Antibody Fv variants against bacterial ribosomal protein uL22

The binder, an antibody Fv, covers a largely helical face of uL22, a protein of the bacterial large ribosomal subunit, along with neighbouring loops and part of its C-terminal tail. All structures and outcomes here come from prediction, and none has been measured.

Target sequence: MESRAISRYNRVSARKARLVADVVRGLPVEQAVHALELMPKKAAPIIQKTILAAVANARQKDEAMGMSEADFVISEIIVEEGPTQKRIRARAQGRAFRIRKRTSHIKVTVAAGVETDNAAAGE

Starting design: VH: EVQLVESGGGLVQPGGSLRLSCAASGFTFSSAWMSWVRQAPGKGLEWVSLIFRGGITLYADSVKGRFIISRDNSKNTLYLQMNSLRAEDTAVYYCARLSGSVDFDVWGQGTTVTVSS VL: DIQLTQSPSFLSASVGDRVTITCRASQGISSYLAWYQQKPGKAPKLLIYGASRLQSGVPSRFSGSGSGTEFKLTISSLQPEDFATYYCQQTIFSLPFTFGQGTRLEIK

Binder residues carry H: for the heavy chain or L: for the light chain, and target residues have no prefix. Numbering is sequential along each chain and follows no antibody scheme. Initially, CDR-H2 covers the target around Leu19 to Val23, CDR-L1 and CDR-L3 lie against the helix from Glu30 to Leu38, and CDR-H3 hydrogen-bonds to the tail around Asn118. Each variant is built on and compared with the incumbent, the best design so far.

(1) The combination of H:p.Ile56Leu, H:p.Leu98Phe and H:p.Gly100Ile ranks far worse than the starting design. In that design, H:Ile56 of CDR-H2 packs against Leu19, Val20 and Lys41, while H:Leu98 and H:Gly100 of CDR-H3 form backbone hydrogen bonds with Ala121 and Ala119. The variant cannot be placed reliably on the target, so its contacts offer no explanation, and no single change can be blamed.

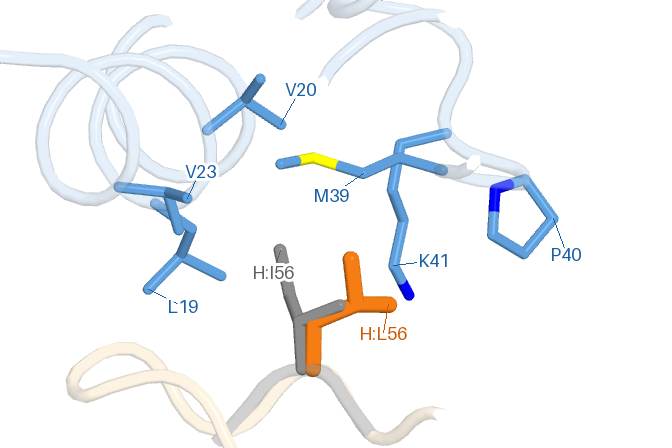
H:p.Ile56Leu laid onto the earlier pose near Leu19, Val20 and Lys41, with the old side chain gray, the new one orange and target residues blue. Throughout, dashed lines are the polar contacts of just the one model drawn; only those that persist from model to model count as bonds in the text.

(2) L:p.Tyr32Leu, in CDR-L1, is predicted to boost binding and is carried forward. Tyrosine hydrogen-bonds to Glu30 and packs against Glu30 and Gln31. Leucine gives up the bond but extends the packing to His34, suggesting that a compact aliphatic group fits this helix better than a phenol ring. Elsewhere, H:Arg53 gains a hydrogen bond to the Asp22 backbone and H:Leu58 reaches Leu38, although contacts with Val20 and Ala35 lapse.

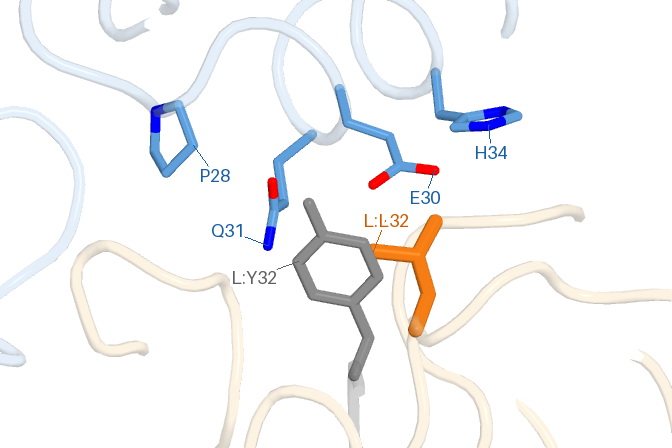
L:p.Tyr32Leu beside Glu30, Gln31 and His34.

(3) L:p.Ser30His, also in CDR-L1, is predicted to be tolerated, ranking about level with the incumbent, which stays. Both serine and histidine hydrogen-bond to Glu30. The ring adds packing on that residue, but L:Ile92 loses contact with Leu38, and the two effects may cancel.

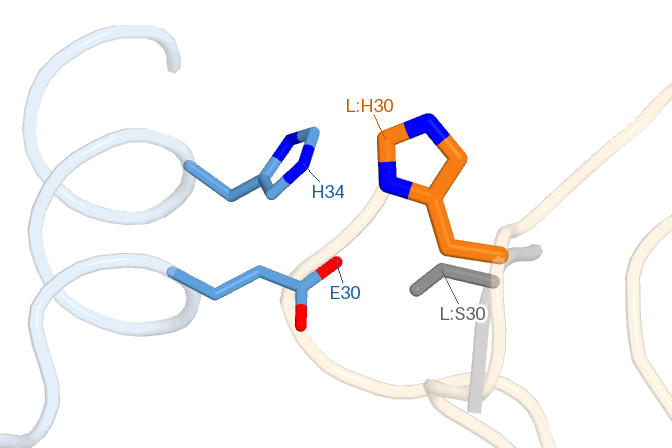
L:p.Ser30His with Glu30 and His34.

(4) With H:p.Arg53Gly, H:p.Ser101Thr and L:p.Leu32Ile, predicted affinity decreases sharply. H:Arg53 in CDR-H2 hydrogen-bonds to the backbone of Asp22, Arg25 and Gly122, whereas glycine makes no lasting contact. H:Thr101 still bonds to Asn118 but lacks the backbone bond that serine also makes, and L:Ile32 no longer reaches His34. Removing the arginine is a plausible main cause, though its effect is not isolated.

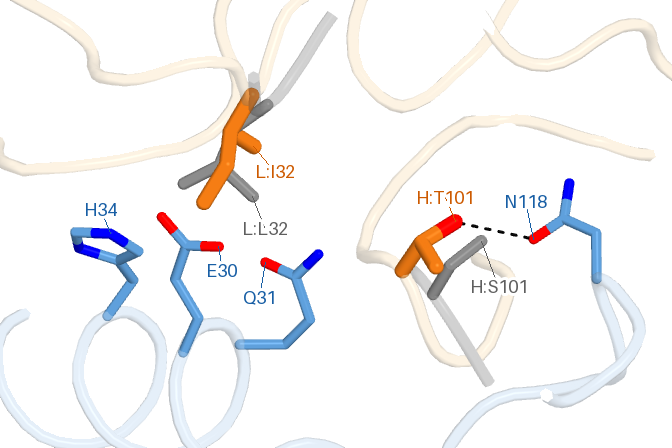
L:p.Leu32Ile and H:p.Ser101Thr with Glu30, Gln31, His34 and Asn118.

(5) The CDR-H3 pair H:p.Ser99Ala and H:p.Gly100Ile is predicted to be advantageous, and this variant becomes the incumbent. Alanine keeps serine's packing on Asn118 but loses the hydrogen bonds to Asn118 and Ala121. Isoleucine retains glycine's backbone bond to Ala119 and adds packing against Leu27, Asn118 and Ala119. The new nonpolar contact may outweigh the lost bonds, although credit belongs to the pair.

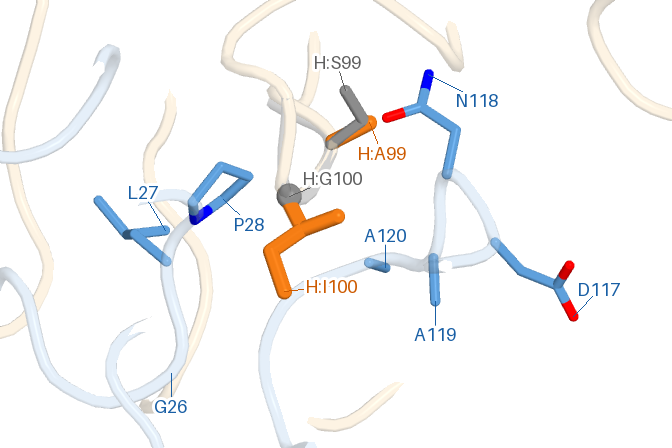
H:p.Gly100Ile and H:p.Ser99Ala near Leu27, Asn118 and Ala119.

(6) H:p.Ser31Asp, H:p.Ser101Asp and L:p.Ser94Tyr together are predicted to be severely damaging. In the incumbent, H:Ser31 of CDR-H1 only grazes Ala121 and Gly122, L:Ser94 of CDR-L3 grazes Leu38, and H:Ser101 hydrogen-bonds to Asn118. No dependable pose emerges for the variant. Added negative charge or the bulk of tyrosine could be responsible, but there are no contacts to distinguish between them.

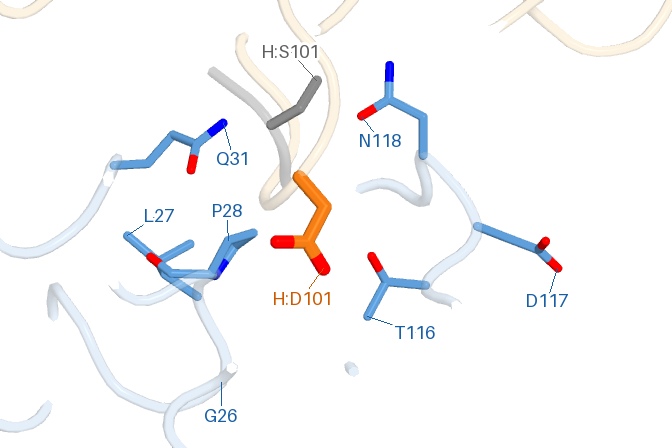
H:p.Ser101Asp laid onto the earlier pose near Pro28, Asp117 and Asn118.

(7) A variant carrying H:p.Ala32Trp, H:p.Leu58Ala and H:p.Ala99Ser ranks much worse. It puts a large ring where H:Ala32 lightly touches Ala121, shortens the CDR-H2 leucine that packs on Leu38, and restores serine where H:Ala99 packs on Asn118. The pose is again uncertain, so crowding near the tail and lost packing on Leu38 remain conjectures.

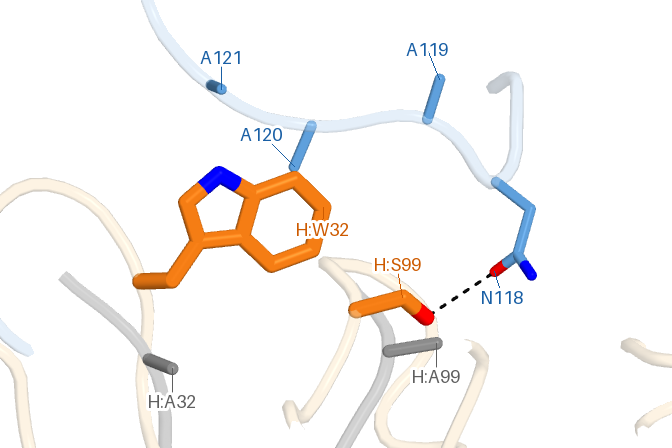
H:p.Ala99Ser and H:p.Ala32Trp with the tail from Asn118 to Ala121.

(8) The reversion L:p.Leu32Tyr is predicted to diminish binding greatly. Tyrosine recovers its hydrogen bond to Glu30 and still packs on Gln31, but loses leucine's packing on Glu30 and His34. At a distance, H:Arg53 loses its hold on Val23 and sits near the like-charged Arg25. Leucine thus outranks tyrosine in two backgrounds, which suggests that its fit on the helix, and the seating this allows the heavy chain, matter more than the Glu30 bond.

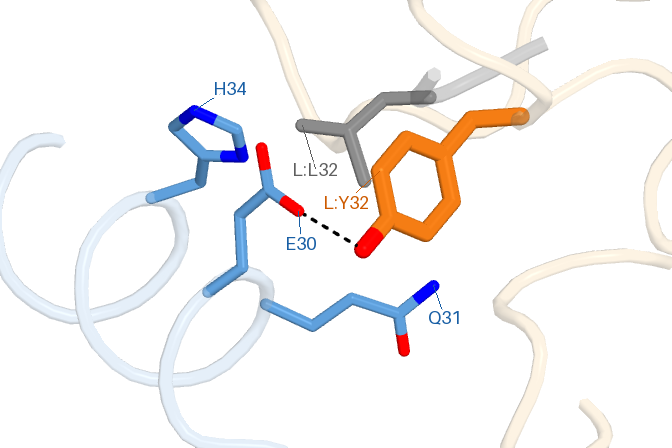
L:p.Leu32Tyr next to Glu30, Gln31 and His34.

(9) Pairing H:p.Val102Phe with L:p.Phe97Ser lowers predicted affinity. In CDR-H3, phenylalanine extends valine's contact with Gln31 to Leu27 and Ala35. In CDR-L3, however, serine abandons the packing that L:Phe97 makes on Leu38. H:Arg53 also loses its backbone bonds to Val23 and Arg25. These losses appear to outweigh the added ring contacts, though neither change is tested alone.

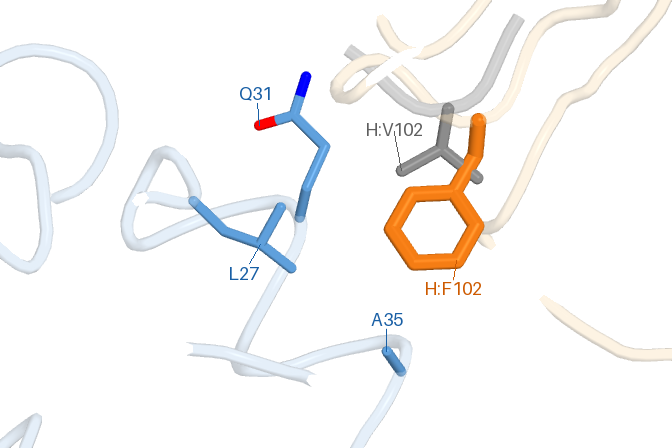
H:p.Val102Phe among Leu27, Gln31 and Ala35.

(10) H:p.Ala99Ser, H:p.Ile100Phe and L:p.Ser94Arg jointly rank worse. H:Ser99 trades packing on Asn118 for a hydrogen bond. H:Phe100 keeps isoleucine's Leu27 and Ala119 contacts and leaves Asn118 for Gly26, Ala120 and Ala121. L:Arg94 bonds to His34, where serine only brushes Leu38. Meanwhile, H:Arg53 stops packing on Val23 and H:Leu58 on Leu38, so the extra tail contacts may be a poor exchange for nonpolar contacts on the helices.

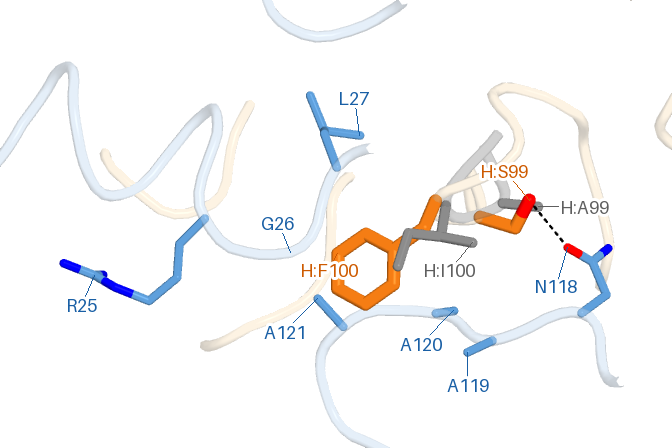
H:p.Ile100Phe and H:p.Ala99Ser near Gly26, Leu27 and the tail from Asn118 to Ala121.

(11) Combining H:p.Ser31Val, H:p.Ile100Tyr and L:p.Ile92Lys is predicted to be highly damaging. H:Val31, like serine, scarcely meets the tail. H:Tyr100 keeps Leu27 and the Ala119 backbone bond, but packs on Ala121 in place of Asn118 and Ala119. In CDR-L3, L:Ile92 spans Gln31, His34, Ala35 and Leu38, while lysine retains only His34. A charged side chain probably suits this partly nonpolar helix face poorly, although the other changes may contribute.

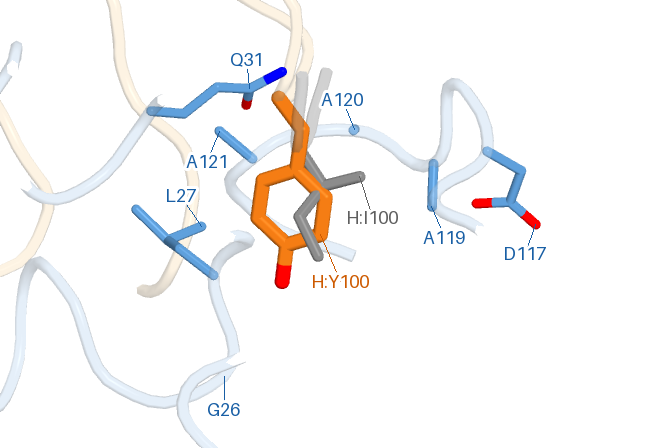
H:p.Ile100Tyr near Leu27, Ala119 and Ala121.

(12) H:p.Leu98Phe alone is predicted to diminish binding. Leucine has only marginal contact with Ala121 in the incumbent, and phenylalanine has no consistent target contact. Its CDR-H3 neighbours let go of the tail: H:Arg97 loses Ala120, H:Ala99 loses Asn118 and H:Ile100 loses its bond to Ala119. The ring therefore seems to act indirectly, perhaps by reshaping the loop.

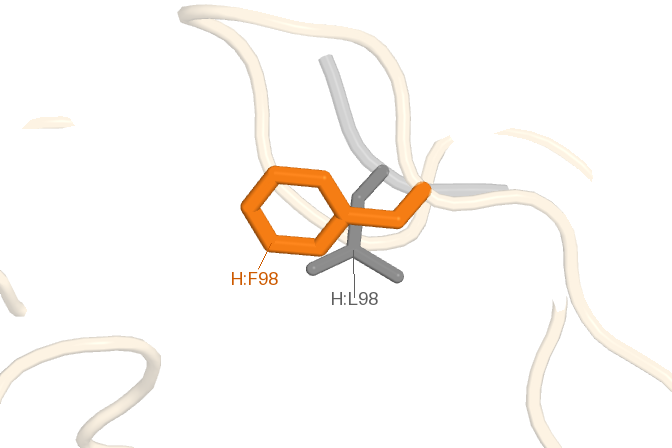
H:p.Leu98Phe, with no target residue close enough to be drawn.

(13) Predicted affinity decreases with L:p.Gln55Leu, in CDR-L2. The glutamine amide hydrogen-bonds to Asn118, which a leucine side chain cannot do, and no stable contact replaces the bond. The backbone bonds from H:Ile100 to Ala119 and from H:Ser101 to Asn118 also disappear. In this background, glutamine likely helps hold the tail against CDR-H3.

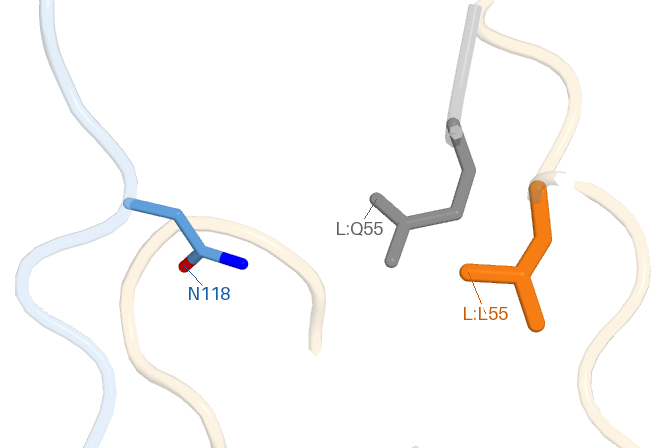
L:p.Gln55Leu beside Asn118.

(14) The set H:p.Trp33Phe, H:p.Leu98Phe and L:p.Ile92Leu ranks better, and all three changes enter the incumbent. In CDR-H1, the smaller ring keeps Val23 and Leu27 and exchanges Ala35 for Ala120. L:Leu92 retains Gln31 and Ala35 but drops His34 and Leu38. H:Phe98 again stays clear of the target. Elsewhere, H:Phe52 gains Ala35, H:Ile56 gains Val20 and H:Ile100 gains Gln31, while packing on Asn118 is lost. Closer seating on the helices may explain the improvement. Since H:p.Leu98Phe ranks worse alone, it may be either offset or accommodated by its partners.

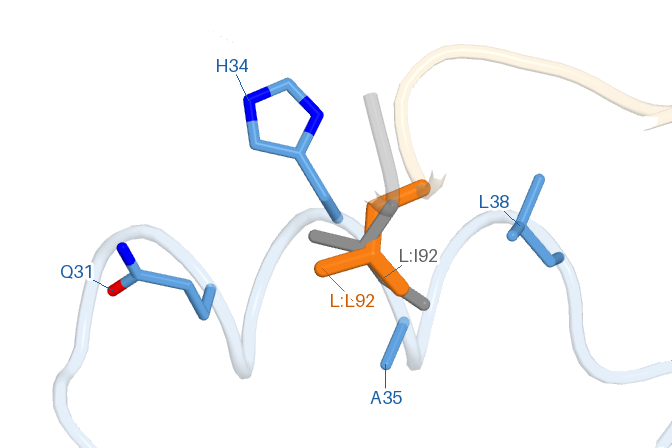
L:p.Ile92Leu with Gln31, His34, Ala35 and Leu38.

(15) H:p.Arg53Trp with H:p.Ile100Thr is predicted to diminish binding severely. The incumbent's arginine packs on Val23 and hydrogen-bonds to the backbone of Asp22, Val23 and Arg25, and its isoleucine packs on Leu27 and Gln31. The variant has no trustworthy pose to inspect. On chemical grounds, tryptophan is unlikely to reproduce the guanidinium's bonding, and threonine offers Leu27 less nonpolar surface.

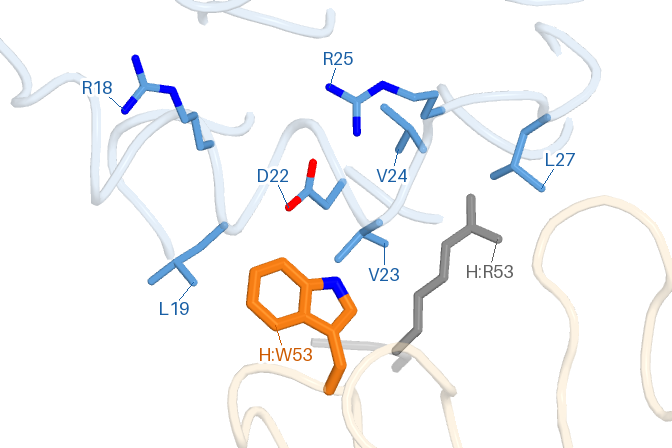
H:p.Arg53Trp near Asp22, Val23 and Arg25.

(16) Introducing H:p.Ser31Leu, H:p.Arg53Tyr and H:p.Ala99Tyr gives a large decrease in predicted affinity. H:Leu31 and H:Tyr99 lose the faint tail contacts of the smaller residues they replace. H:Tyr53 still packs on Val23, but bonds to the Leu19 backbone instead of arginine's partners. The binder shifts, with H:Phe33 leaving Leu27 and H:Phe52 leaving Val23 and Ala35. This fits an anchoring role for arginine, though the accompanying changes prevent a firm assignment.

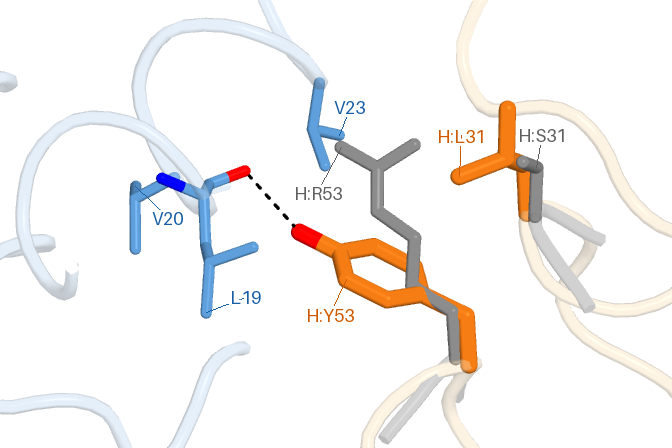
H:p.Arg53Tyr and H:p.Ser31Leu near Leu19, Val20 and Val23, with the old binder laid onto the new pose.

Variant 14 is the best design overall. It ranks far better than the start and has a confidently predicted interface. It carries H:p.Trp33Phe, H:p.Leu98Phe, H:p.Ser99Ala, H:p.Gly100Ile, L:p.Tyr32Leu and L:p.Ile92Leu.

Final design: VH: EVQLVESGGGLVQPGGSLRLSCAASGFTFSSAFMSWVRQAPGKGLEWVSLIFRGGITLYADSVKGRFIISRDNSKNTLYLQMNSLRAEDTAVYYCARFAISVDFDVWGQGTTVTVSS VL: DIQLTQSPSFLSASVGDRVTITCRASQGISSLLAWYQQKPGKAPKLLIYGASRLQSGVPSRFSGSGSGTEFKLTISSLQPEDFATYYCQQTLFSLPFTFGQGTRLEIK

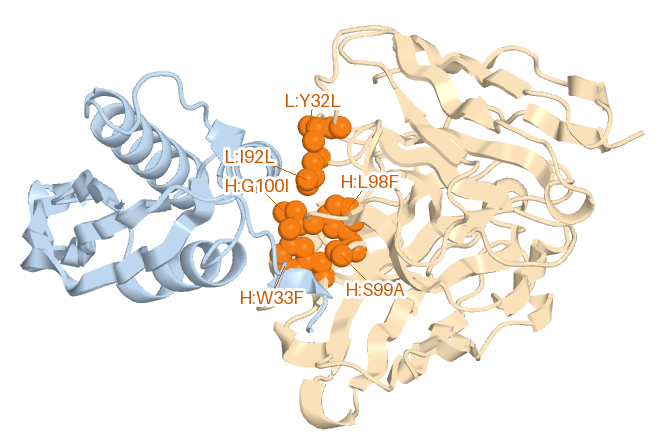
The whole final complex, with the target pale blue, the binder pale orange and the side chains that differ from the start as orange spheres.

For this target, the predictions favor nonpolar packing across the helices, supported by a polar anchor. H:Phe33 and H:Phe52 supply aromatic rings around Val23, Leu27, Ala35 and Met39. Aliphatic side chains carry much of the rest: H:Ile56 on Leu19 and Val20, H:Ile100 on Leu27 and Gln31, L:Leu92 on Gln31 and Ala35, and L:Leu32 on His34 beside L:Phe93. H:Leu58, L:Leu95 and L:Phe97 surround Leu38. The apparent anchor is H:Arg53, which donates hydrogen bonds to the target backbone from Asp22 to Arg25. Every variant replacing it ranks far worse, though always with other changes. The tail's role is less settled: L:Gln55 is favored over leucine where tested, yet Asn118 is not among the final design's main contacts.

The predictions argue most directly against tyrosine at L:32. With less certainty, because the changes come in groups, they disfavor lysine at L:92, aromatic or polar replacements for H:Ile100, and smaller side chains around Leu38. An added hydrogen bond or a larger ring is not expected to improve binding if it costs packing on the helices.